# Mutating a nanobody against an Alicyclobacillus DUF3303 protein

The starting design was a 112-residue nanobody (VHH) modelled against a DUF3303 domain-containing protein from Alicyclobacillus, possibly a single domain of it. All structures and binding outcomes here are in silico predictions, not measurements.

Target sequence: MLFHVTARHDIDNCGMYNDEVRQALQEFLPTMPSRCQELDVKVHFAVAGHPDHVFYLLVEADDLTAICTLLCEVPMKQEFDIKPVRRVDRTNAIG

Starting nanobody: EVQLVESGGGLVQAGGSLRLSCVASGITLSHSSQAWYRQPPGNERDWVATILITTTFYADSVKGRFTVSRDNAKNTLYLQMNSLEPEDTATYYCWDFRHGIWGQGTLVTVSS

Modelled complex:
Amino acid sequence: MLFHVTARHDIDNCGMYNDEVRQALQEFLPTMPSRCQELDVKVHFAVAGHPDHVFYLLVEADDLTAICTLLCEVPMKQEFDIKPVRRVDRTNAIG
Amino acid sequence: EVQLVESGGGLVQAGGSLRLSCVASGITLSHSSQAWYRQPPGNERDWVATILITTTFYADSVKGRFTVSRDNAKNTLYLQMNSLEPEDTATYYCWDFRHGIWGQGTLVTVSS
Repeated sequence: MLFHVTARHDIDNCGMYNDEVRQALQEFLPTMPSRCQELDVKVHFAVAGHPDHVFYLLVEADDLTAICTLLCEVPMKQEFDIKPVRRVDRTNAIG
Repeated sequence: EVQLVESGGGLVQAGGSLRLSCVASGITLSHSSQAWYRQPPGNERDWVATILITTTFYADSVKGRFTVSRDNAKNTLYLQMNSLEPEDTATYYCWDFRHGIWGQGTLVTVSS
């Protein structure tokens, strides 16, 4: 099941400008592959919205709880918008 | 089949340089995000660098010395390592976030 995630943070909480956040992120990042495997979460893409202080992700998991667990482990104060989504597929119903 | 294959490791003297490659087959690297990790002998795996589709991030210990890049035409991820130190001795792995897979690793040994 696909979910789109928008993750926004204030400039004061950005790892680019906050050394404490940057250090915490660097300690967290070694754990991400193991956590993704344990939670069965696949990250289809992730992009940084420069200079808007936002990340956009397309993630896949069997349920929302797995995604929320992973996102809440990230050691940066963020606001999340998480929506279930589907790829836009052409069906033969239009033709 | 889907796989990542690292290469370019070896023995190098301190202050030297190496370029690691991670060649992907069965997947397209430009449609995902990748990272380099390293496991020093007898230690846990550490994060080295991440390349999102447009943005790169580096561990403080390697910033300014290492550069991650991707050649989309060759479907290959690179790690350019300059000013190598003995503390950089490790097996280096590439990881693809979309497919949840590791490469087999390539050993880098930096002698003093």

Residues are numbered sequentially along each chain, not by an antibody scheme.

The nanobody lay across a helical surface and neighbouring strands. Its framework residues Tyr37, Trp47 and Trp102 covered target Gln26, Leu29, Pro30 and Pro33, while its Asp60 formed a salt bridge with target Arg22 and hydrogen bonds with Gln26. CDR2 rested on target Ala46, Val47, Ala48 and Phe55. CDR3 reached from the helical residues to a strand, hydrogen bonding backbone to backbone with target Val43.

Each variant was built on the best design so far, the incumbent, and compared with it.

## Thr55 to Leu

Binder Thr55, in CDR2, packed on target Ala48. With Leu in its place, predicted affinity decreased sharply, and no reliable pose emerged. Leu is larger and lacks a hydroxyl, but the contacts did not reveal whether either difference mattered.

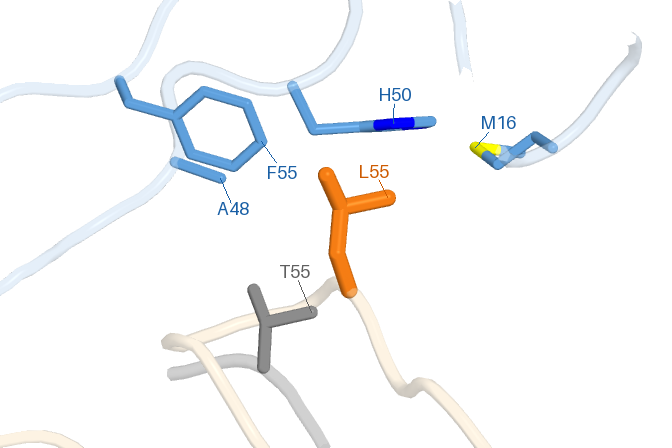
Thr55 to Leu near target Ala48, His50 and Phe55, with the old side chain gray, the new one orange and target residues blue. Each close-up shows one of several predicted models, with close polar atoms joined by dashes; some don't hold up in repeat predictions, and the text doesn't count them.

## Trp95 to Phe

In CDR3, binder Trp95 lay against the target's helical Pro33 and Gln37. Phe was strongly disfavored by the calculation, which could not place the nanobody with confidence. Aromatic faces stack well on proline, but a single ring may cover too little of this patch.

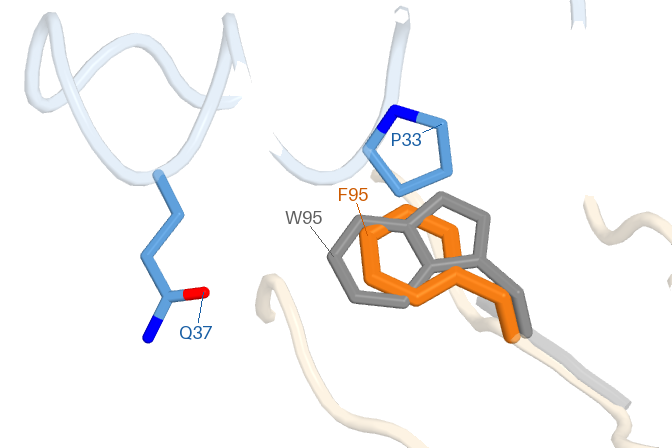
Trp95 to Phe beside target Pro33 and Gln37.

## Phe97 to Leu

Binder Phe97, also in CDR3, touched target Met32 and made a backbone hydrogen bond with Val43. Leu was predicted to weaken binding greatly, leaving the pose uncertain. It could in principle make the same backbone bond, so the likelier loss was the ring's fit against the methionine.

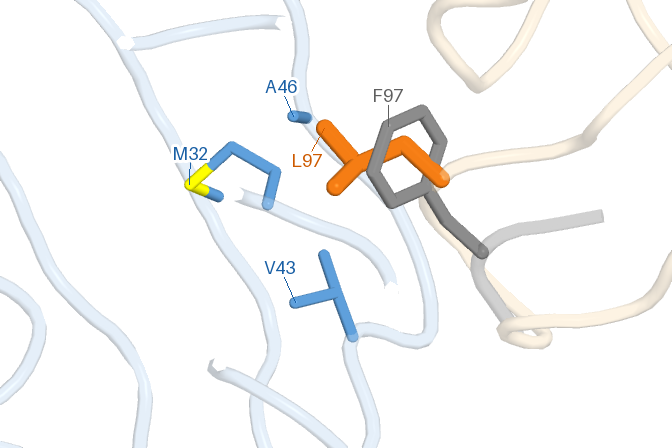
Phe97 to Leu with target Met32, Val43 and Ala46.

## Trp95 to Thr

This variant put a small polar residue where binder Trp95 covered target Pro33 and Gln37. Predicted affinity was far lower, with no dependable arrangement of the chains. Thr probably left most of the indole's space unfilled.

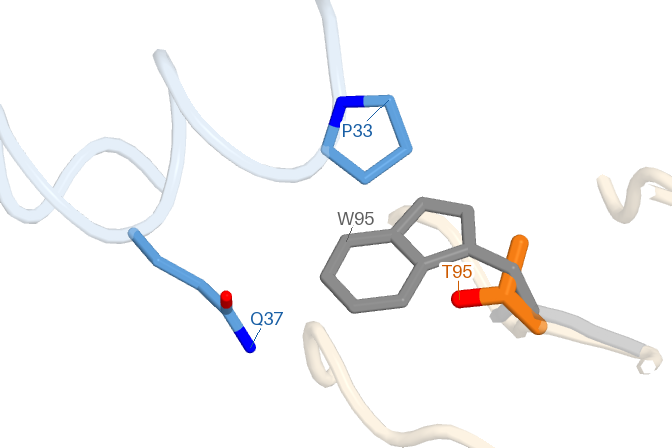
Trp95 to Thr, overlaid on the earlier pose, with target Pro33 and Gln37.

## Phe97 to Ile

Ile, hydrophobic and branched close to the backbone, replaced the binder ring that touched target Met32. The mutation was expected to reduce affinity severely, and the complex was poorly defined. Together with the Leu result, this suggested that hydrophobicity alone was insufficient here.

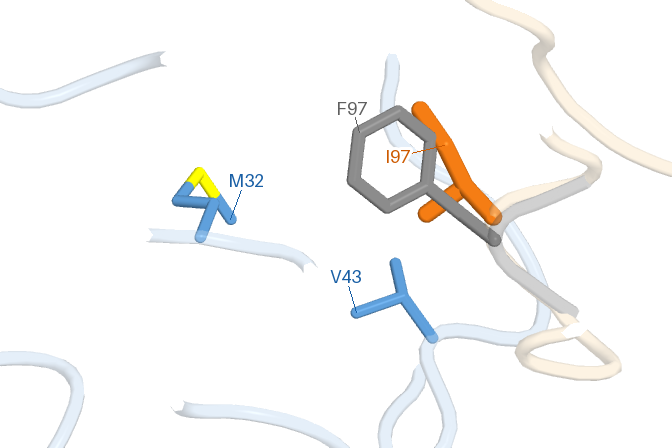
Phe97 to Ile, overlaid on the earlier pose, with target Met32 and Val43.

## Arg98 to Lys

Binder Arg98, in CDR3, made a backbone hydrogen bond with target Val43, packed on and hydrogen bonded to His44, and sat near the like-charged Arg87. With Lys, predicted affinity increased, and this variant became the incumbent.

Lys98 kept the backbone bond and the packing but lost the hydrogen bond to His44, which was apparently dispensable. Its positive charge remained near target Arg87. The slimmer side chain may have fitted more easily, though the contacts did not explain the gain.

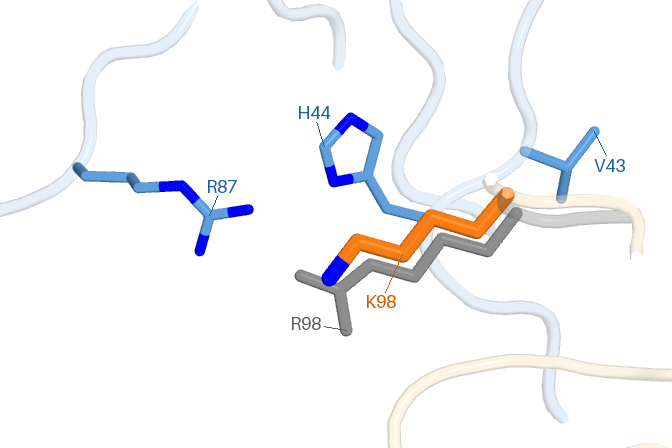
Arg98 to Lys among target Val43, His44 and Arg87.

## Ser32 to Thr and Thr55 to Leu

Binder Ser32, in CDR1, only grazed target Val43 and His44, while Thr55 packed on Ala48. The pair was favored by the calculation, and both mutations joined Lys98 in the incumbent.

Thr32 brushed target His44, Leu55 hardly reached Ala48, and binder Ile53 lost a contact with target Phe45. None of this accounts for the improvement, and neither mutation can be credited separately. Leu55 alone had been strongly disfavored in the starting design, so its effect may depend on the surrounding sequence.

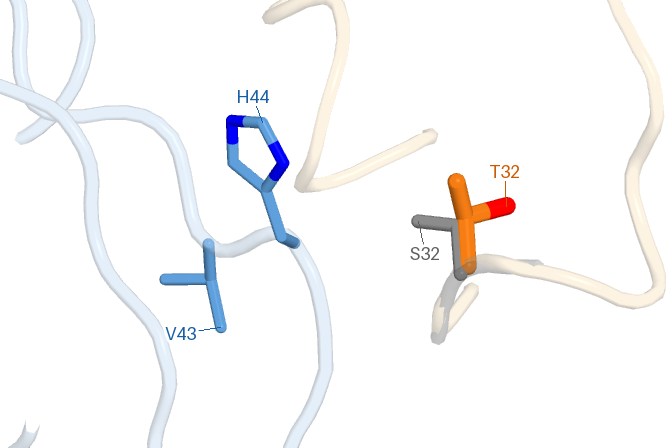
Ser32 to Thr near target Val43 and His44.

## Leu52 to Tyr

Binder Leu52, in CDR2, rested on target Ala46. Predicted affinity fell steeply with Tyr, and no convincing pose was found. A small alanine lets a partner approach the strand closely, perhaps leaving too little room for a rigid ring.

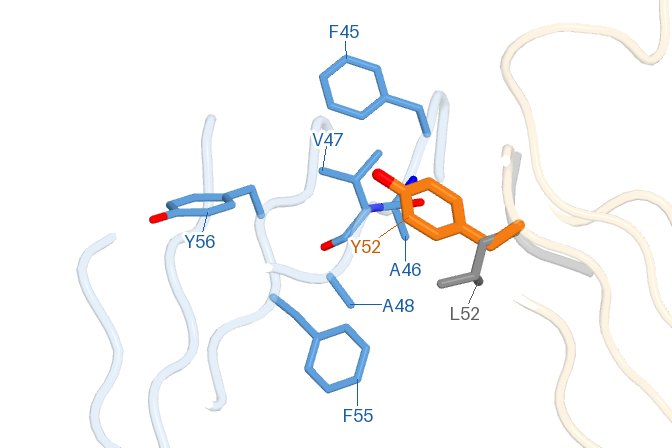
Leu52 to Tyr, overlaid on the earlier pose, with target Ala46, Val47 and Phe55.

## Leu52 to Met and Trp95 to His

These mutations altered the binder's contacts with target Ala46 and with Pro33 and Gln37, respectively. Together they were predicted to weaken binding markedly, and the pose became unreliable. The smaller, more polar His could have been responsible, given the earlier losses at position 95, but Met was not tested separately.

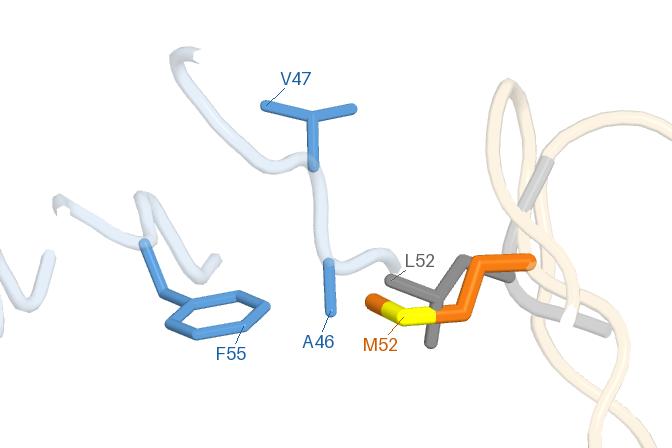
Leu52 to Met, overlaid on the earlier pose, with target Ala46, Val47 and Phe55.

## Lys98 to Ser

Binder Lys98 packed on target His44, bonded to the Val43 backbone and lay near Arg87. Ser was heavily disfavored by the calculation, yielding no trustworthy complex. Any relief of charge repulsion was probably outweighed by losing the long side chain that lay against the histidine.

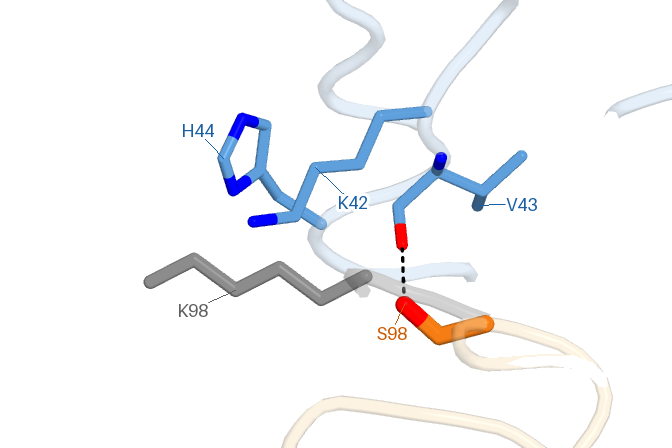
Lys98 to Ser with target Lys42, Val43 and His44.

## Ile53 to Lys

In CDR2, binder Ile53 packed on target Val47. With Lys, predicted affinity was much lower and the nanobody had no well-defined placement. A flexible, charged side chain was probably a poor substitute for compact hydrophobic packing on valine.

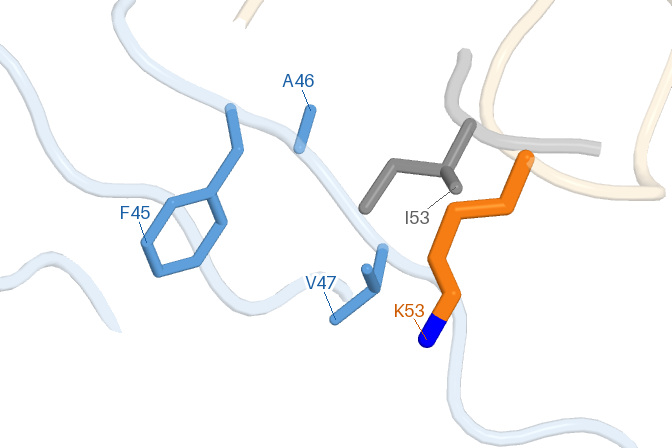
Ile53 to Lys, overlaid on the earlier pose, with target Phe45, Ala46 and Val47.

## Ala59 to His

Binder Ala59, at the end of CDR2, made only glancing contact with target Gln26. His was expected to enhance affinity and was carried forward into the incumbent.

His59 packed on that glutamine, which binder Trp47 and Asp60 also engaged. The imidazole probably helped by closing a gap with a ring polar enough to suit an amide neighbour.

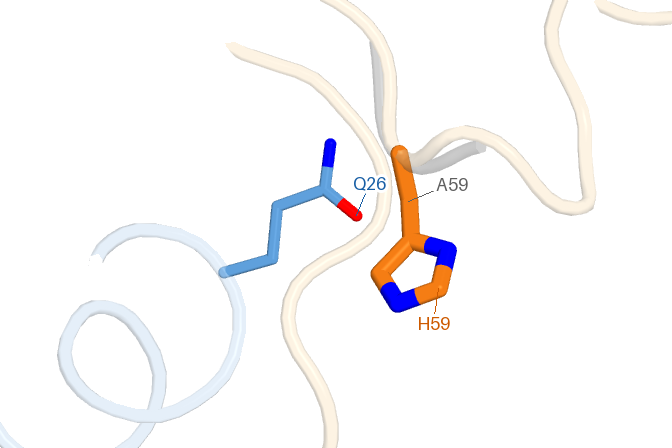
Ala59 to His beside target Gln26.

## Phe57 to Leu and Gly100 to Phe

Binder Phe57, in CDR2, packed on target Phe55, and Gly100, in CDR3, hydrogen bonded through its backbone to target Gln37. Predicted affinity decreased for the pair, so the incumbent stayed.

Phe100 spread over target Cys36, Gln37, Asp40, Val41 and Lys42, but the backbone bond disappeared, as did binder Trp95's packing on Gln37. Leu57 found no stable partner. Elsewhere, binder Ile53 and Thr54 gained hydrogen bonds to the backbones of target Ala46 and Ala48, and Thr54 packed on Val47. These additions apparently did not repay the losses, though either mutation could have been responsible.

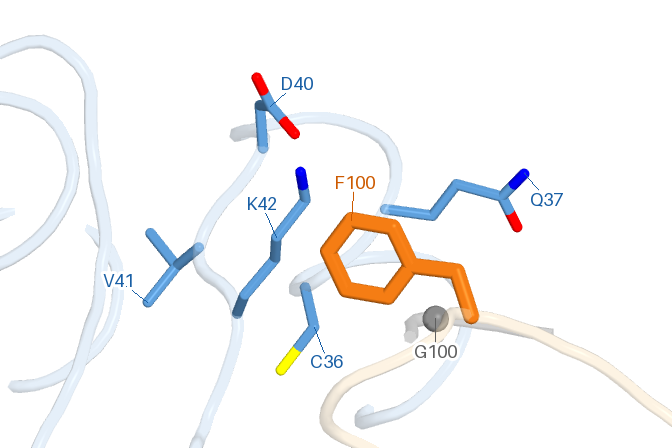
Gly100 to Phe with target Cys36, Gln37, Asp40, Val41 and Lys42.

## Leu52 to Asn and Lys98 to Tyr

Binder Leu52 now touched both Ala46 and Phe55 of the target, while Lys98 engaged Val43 and His44. This combination was predicted to weaken binding substantially.

Tyr98 preserved the backbone bond and packed on both Val43 and His44, and binder Leu55 settled onto target Ala48. However, Asn52 retained only Ala46, binder Phe57 lost target Phe55, and binder Asp60 lost its backbone bond to Gln26. A polar Asn may have loosened the hydrophobic cluster around target Phe55, but its effect could not be separated from that of Tyr.

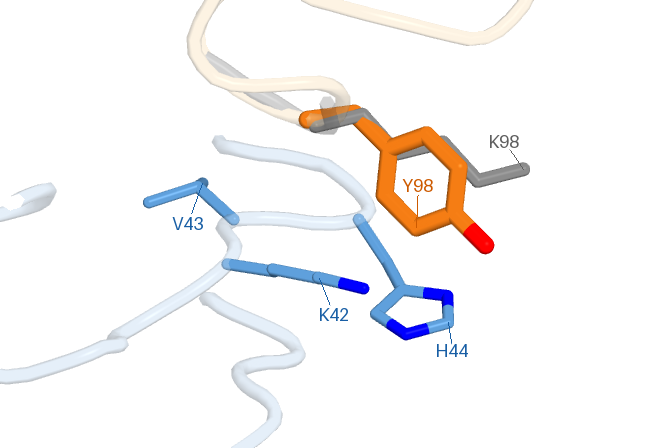
Lys98 to Tyr with target Lys42, Val43 and His44.

## Ser33 to Arg and Ile53 to Met

Binder Ser33, in CDR1, skimmed target Ala46, and Ile53 packed on Val47. Predicted affinity dropped sharply, and no credible pose remained. Arg may have brought too much bulk and charge to a nonpolar surface, or Met may have fitted the valine less well.

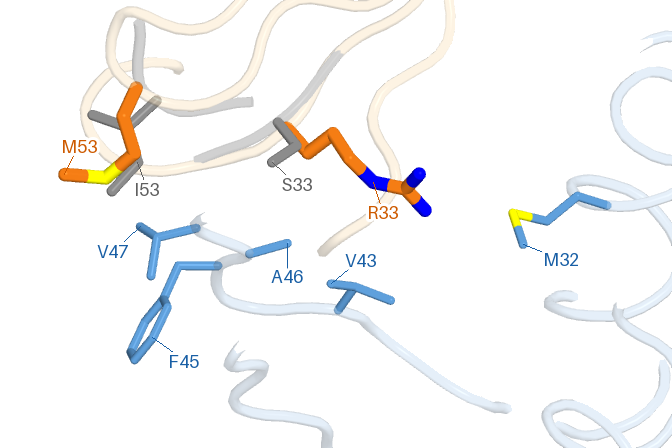
Ile53 to Met and Ser33 to Arg, overlaid on the earlier pose, with target Met32, Val43, Phe45, Ala46 and Val47.

## Leu52 to Trp and Trp95 to Asp

Binder Leu52 lay against target Ala46 and Phe55, and Trp95 against Pro33 and Gln37. The calculation strongly disfavored this variant and settled on no firm pose. Crowding at position 52 and the exchange of a broad ring for a small charged group at 95 were both plausible causes.

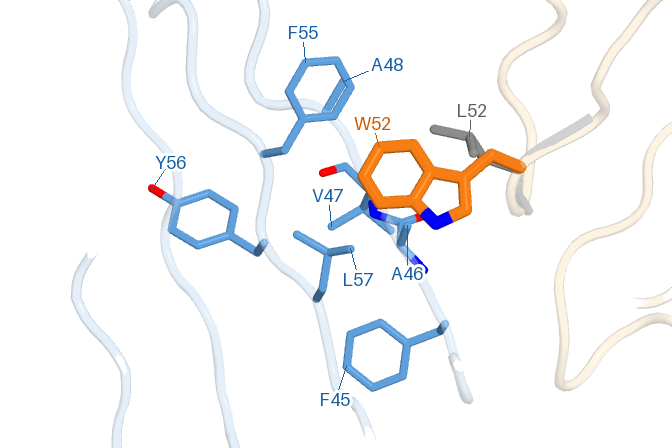
Leu52 to Trp, overlaid on the earlier pose, with target Ala46, Val47 and Phe55.

## Phe57 to Tyr and Phe97 to Met

Binder Phe57 contacted target Phe55, while Phe97 packed on Met32 and Val43 and bonded to the latter's backbone. The two mutations were expected to reduce affinity greatly, with the binding mode unresolved. Losing the ring at position 97 matched the Leu and Ile results, although the added hydroxyl at 57 may also have contributed.

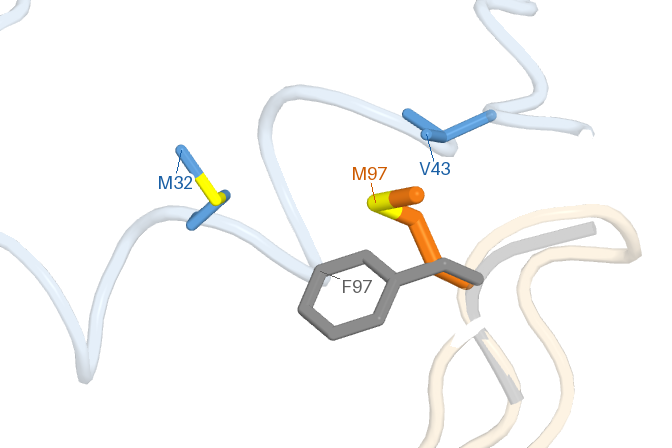
Phe97 to Met, overlaid on the earlier pose, with target Met32 and Val43.

## Leu55 to Val and Trp95 to Ile

Binder Leu55 scarcely touched target Ala48, whereas Trp95 packed on Pro33 and Gln37. Predicted affinity was far lower, and the nanobody could not be positioned reliably. Removing the indole was the likelier cause, although Val was never tested alone.

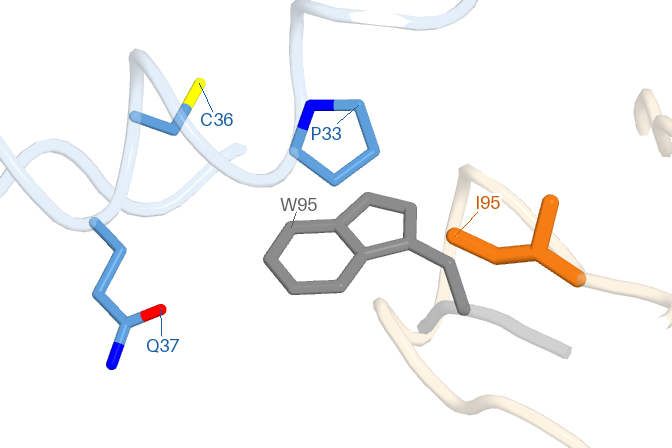
Trp95 to Ile with target Pro33, Cys36 and Gln37.

## The resulting design

The best design carried Ser32 to Thr, Thr55 to Leu, Ala59 to His and Arg98 to Lys. Its predicted affinity was much higher than that of the start, and its interface was modelled with confidence.

Final nanobody: EVQLVESGGGLVQAGGSLRLSCVASGITLSHTSQAWYRQPPGNERDWVATILITLTFYHDSVKGRFTVSRDNAKNTLYLQMNSLEPEDTATYYCWDFKHGIWGQGTLVTVSS

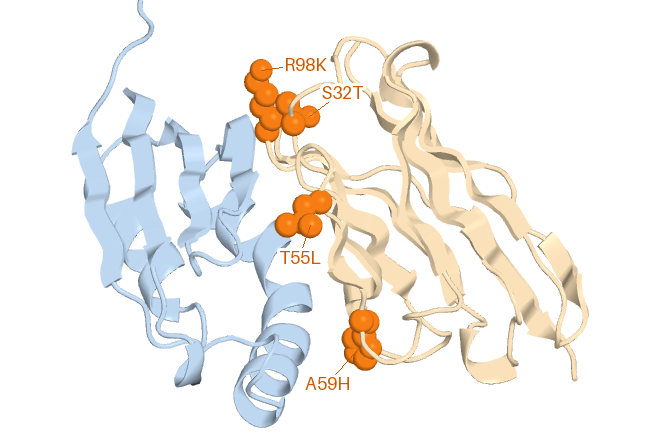
The whole final complex, with the target pale blue, the binder pale orange and side chains that differ from the start as orange spheres.

## What this target wants from a binder

On the helices, the predictions favor broad aromatic cover. Binder Trp95 lay on target Pro33 and Gln37, and every variant replacing it was strongly disfavored. Framework Tyr37, Trp47 and Trp102 extended that cover, and Asp60 paired with target Arg22 and Gln26, though these positions went untested. Beside Gln26, His was preferred to Ala at binder position 59.

At the strand around target Val43, the predictions favor backbone hydrogen bonds from binder positions 97 and 98. They prefer Phe at 97, against target Met32, and a long side chain at 98, against His44, with Lys ahead of Arg.

In CDR2, they favor keeping hydrophobic Leu52, Ile53 and Phe57 against target Ala46, Val47 and Phe55. The evidence for Phe57, as for the Gly100 that bonded to target Gln37, came only from paired mutations. Binder Thr32 and Leu55 were favored together, for unclear reasons.

The calculations argue against shrinking Trp95, making position 97 aliphatic, shortening 98 to Ser, or placing a bulky ring at 52 or a positive charge at 53. They also caution against chasing new contacts at the expense of established ones.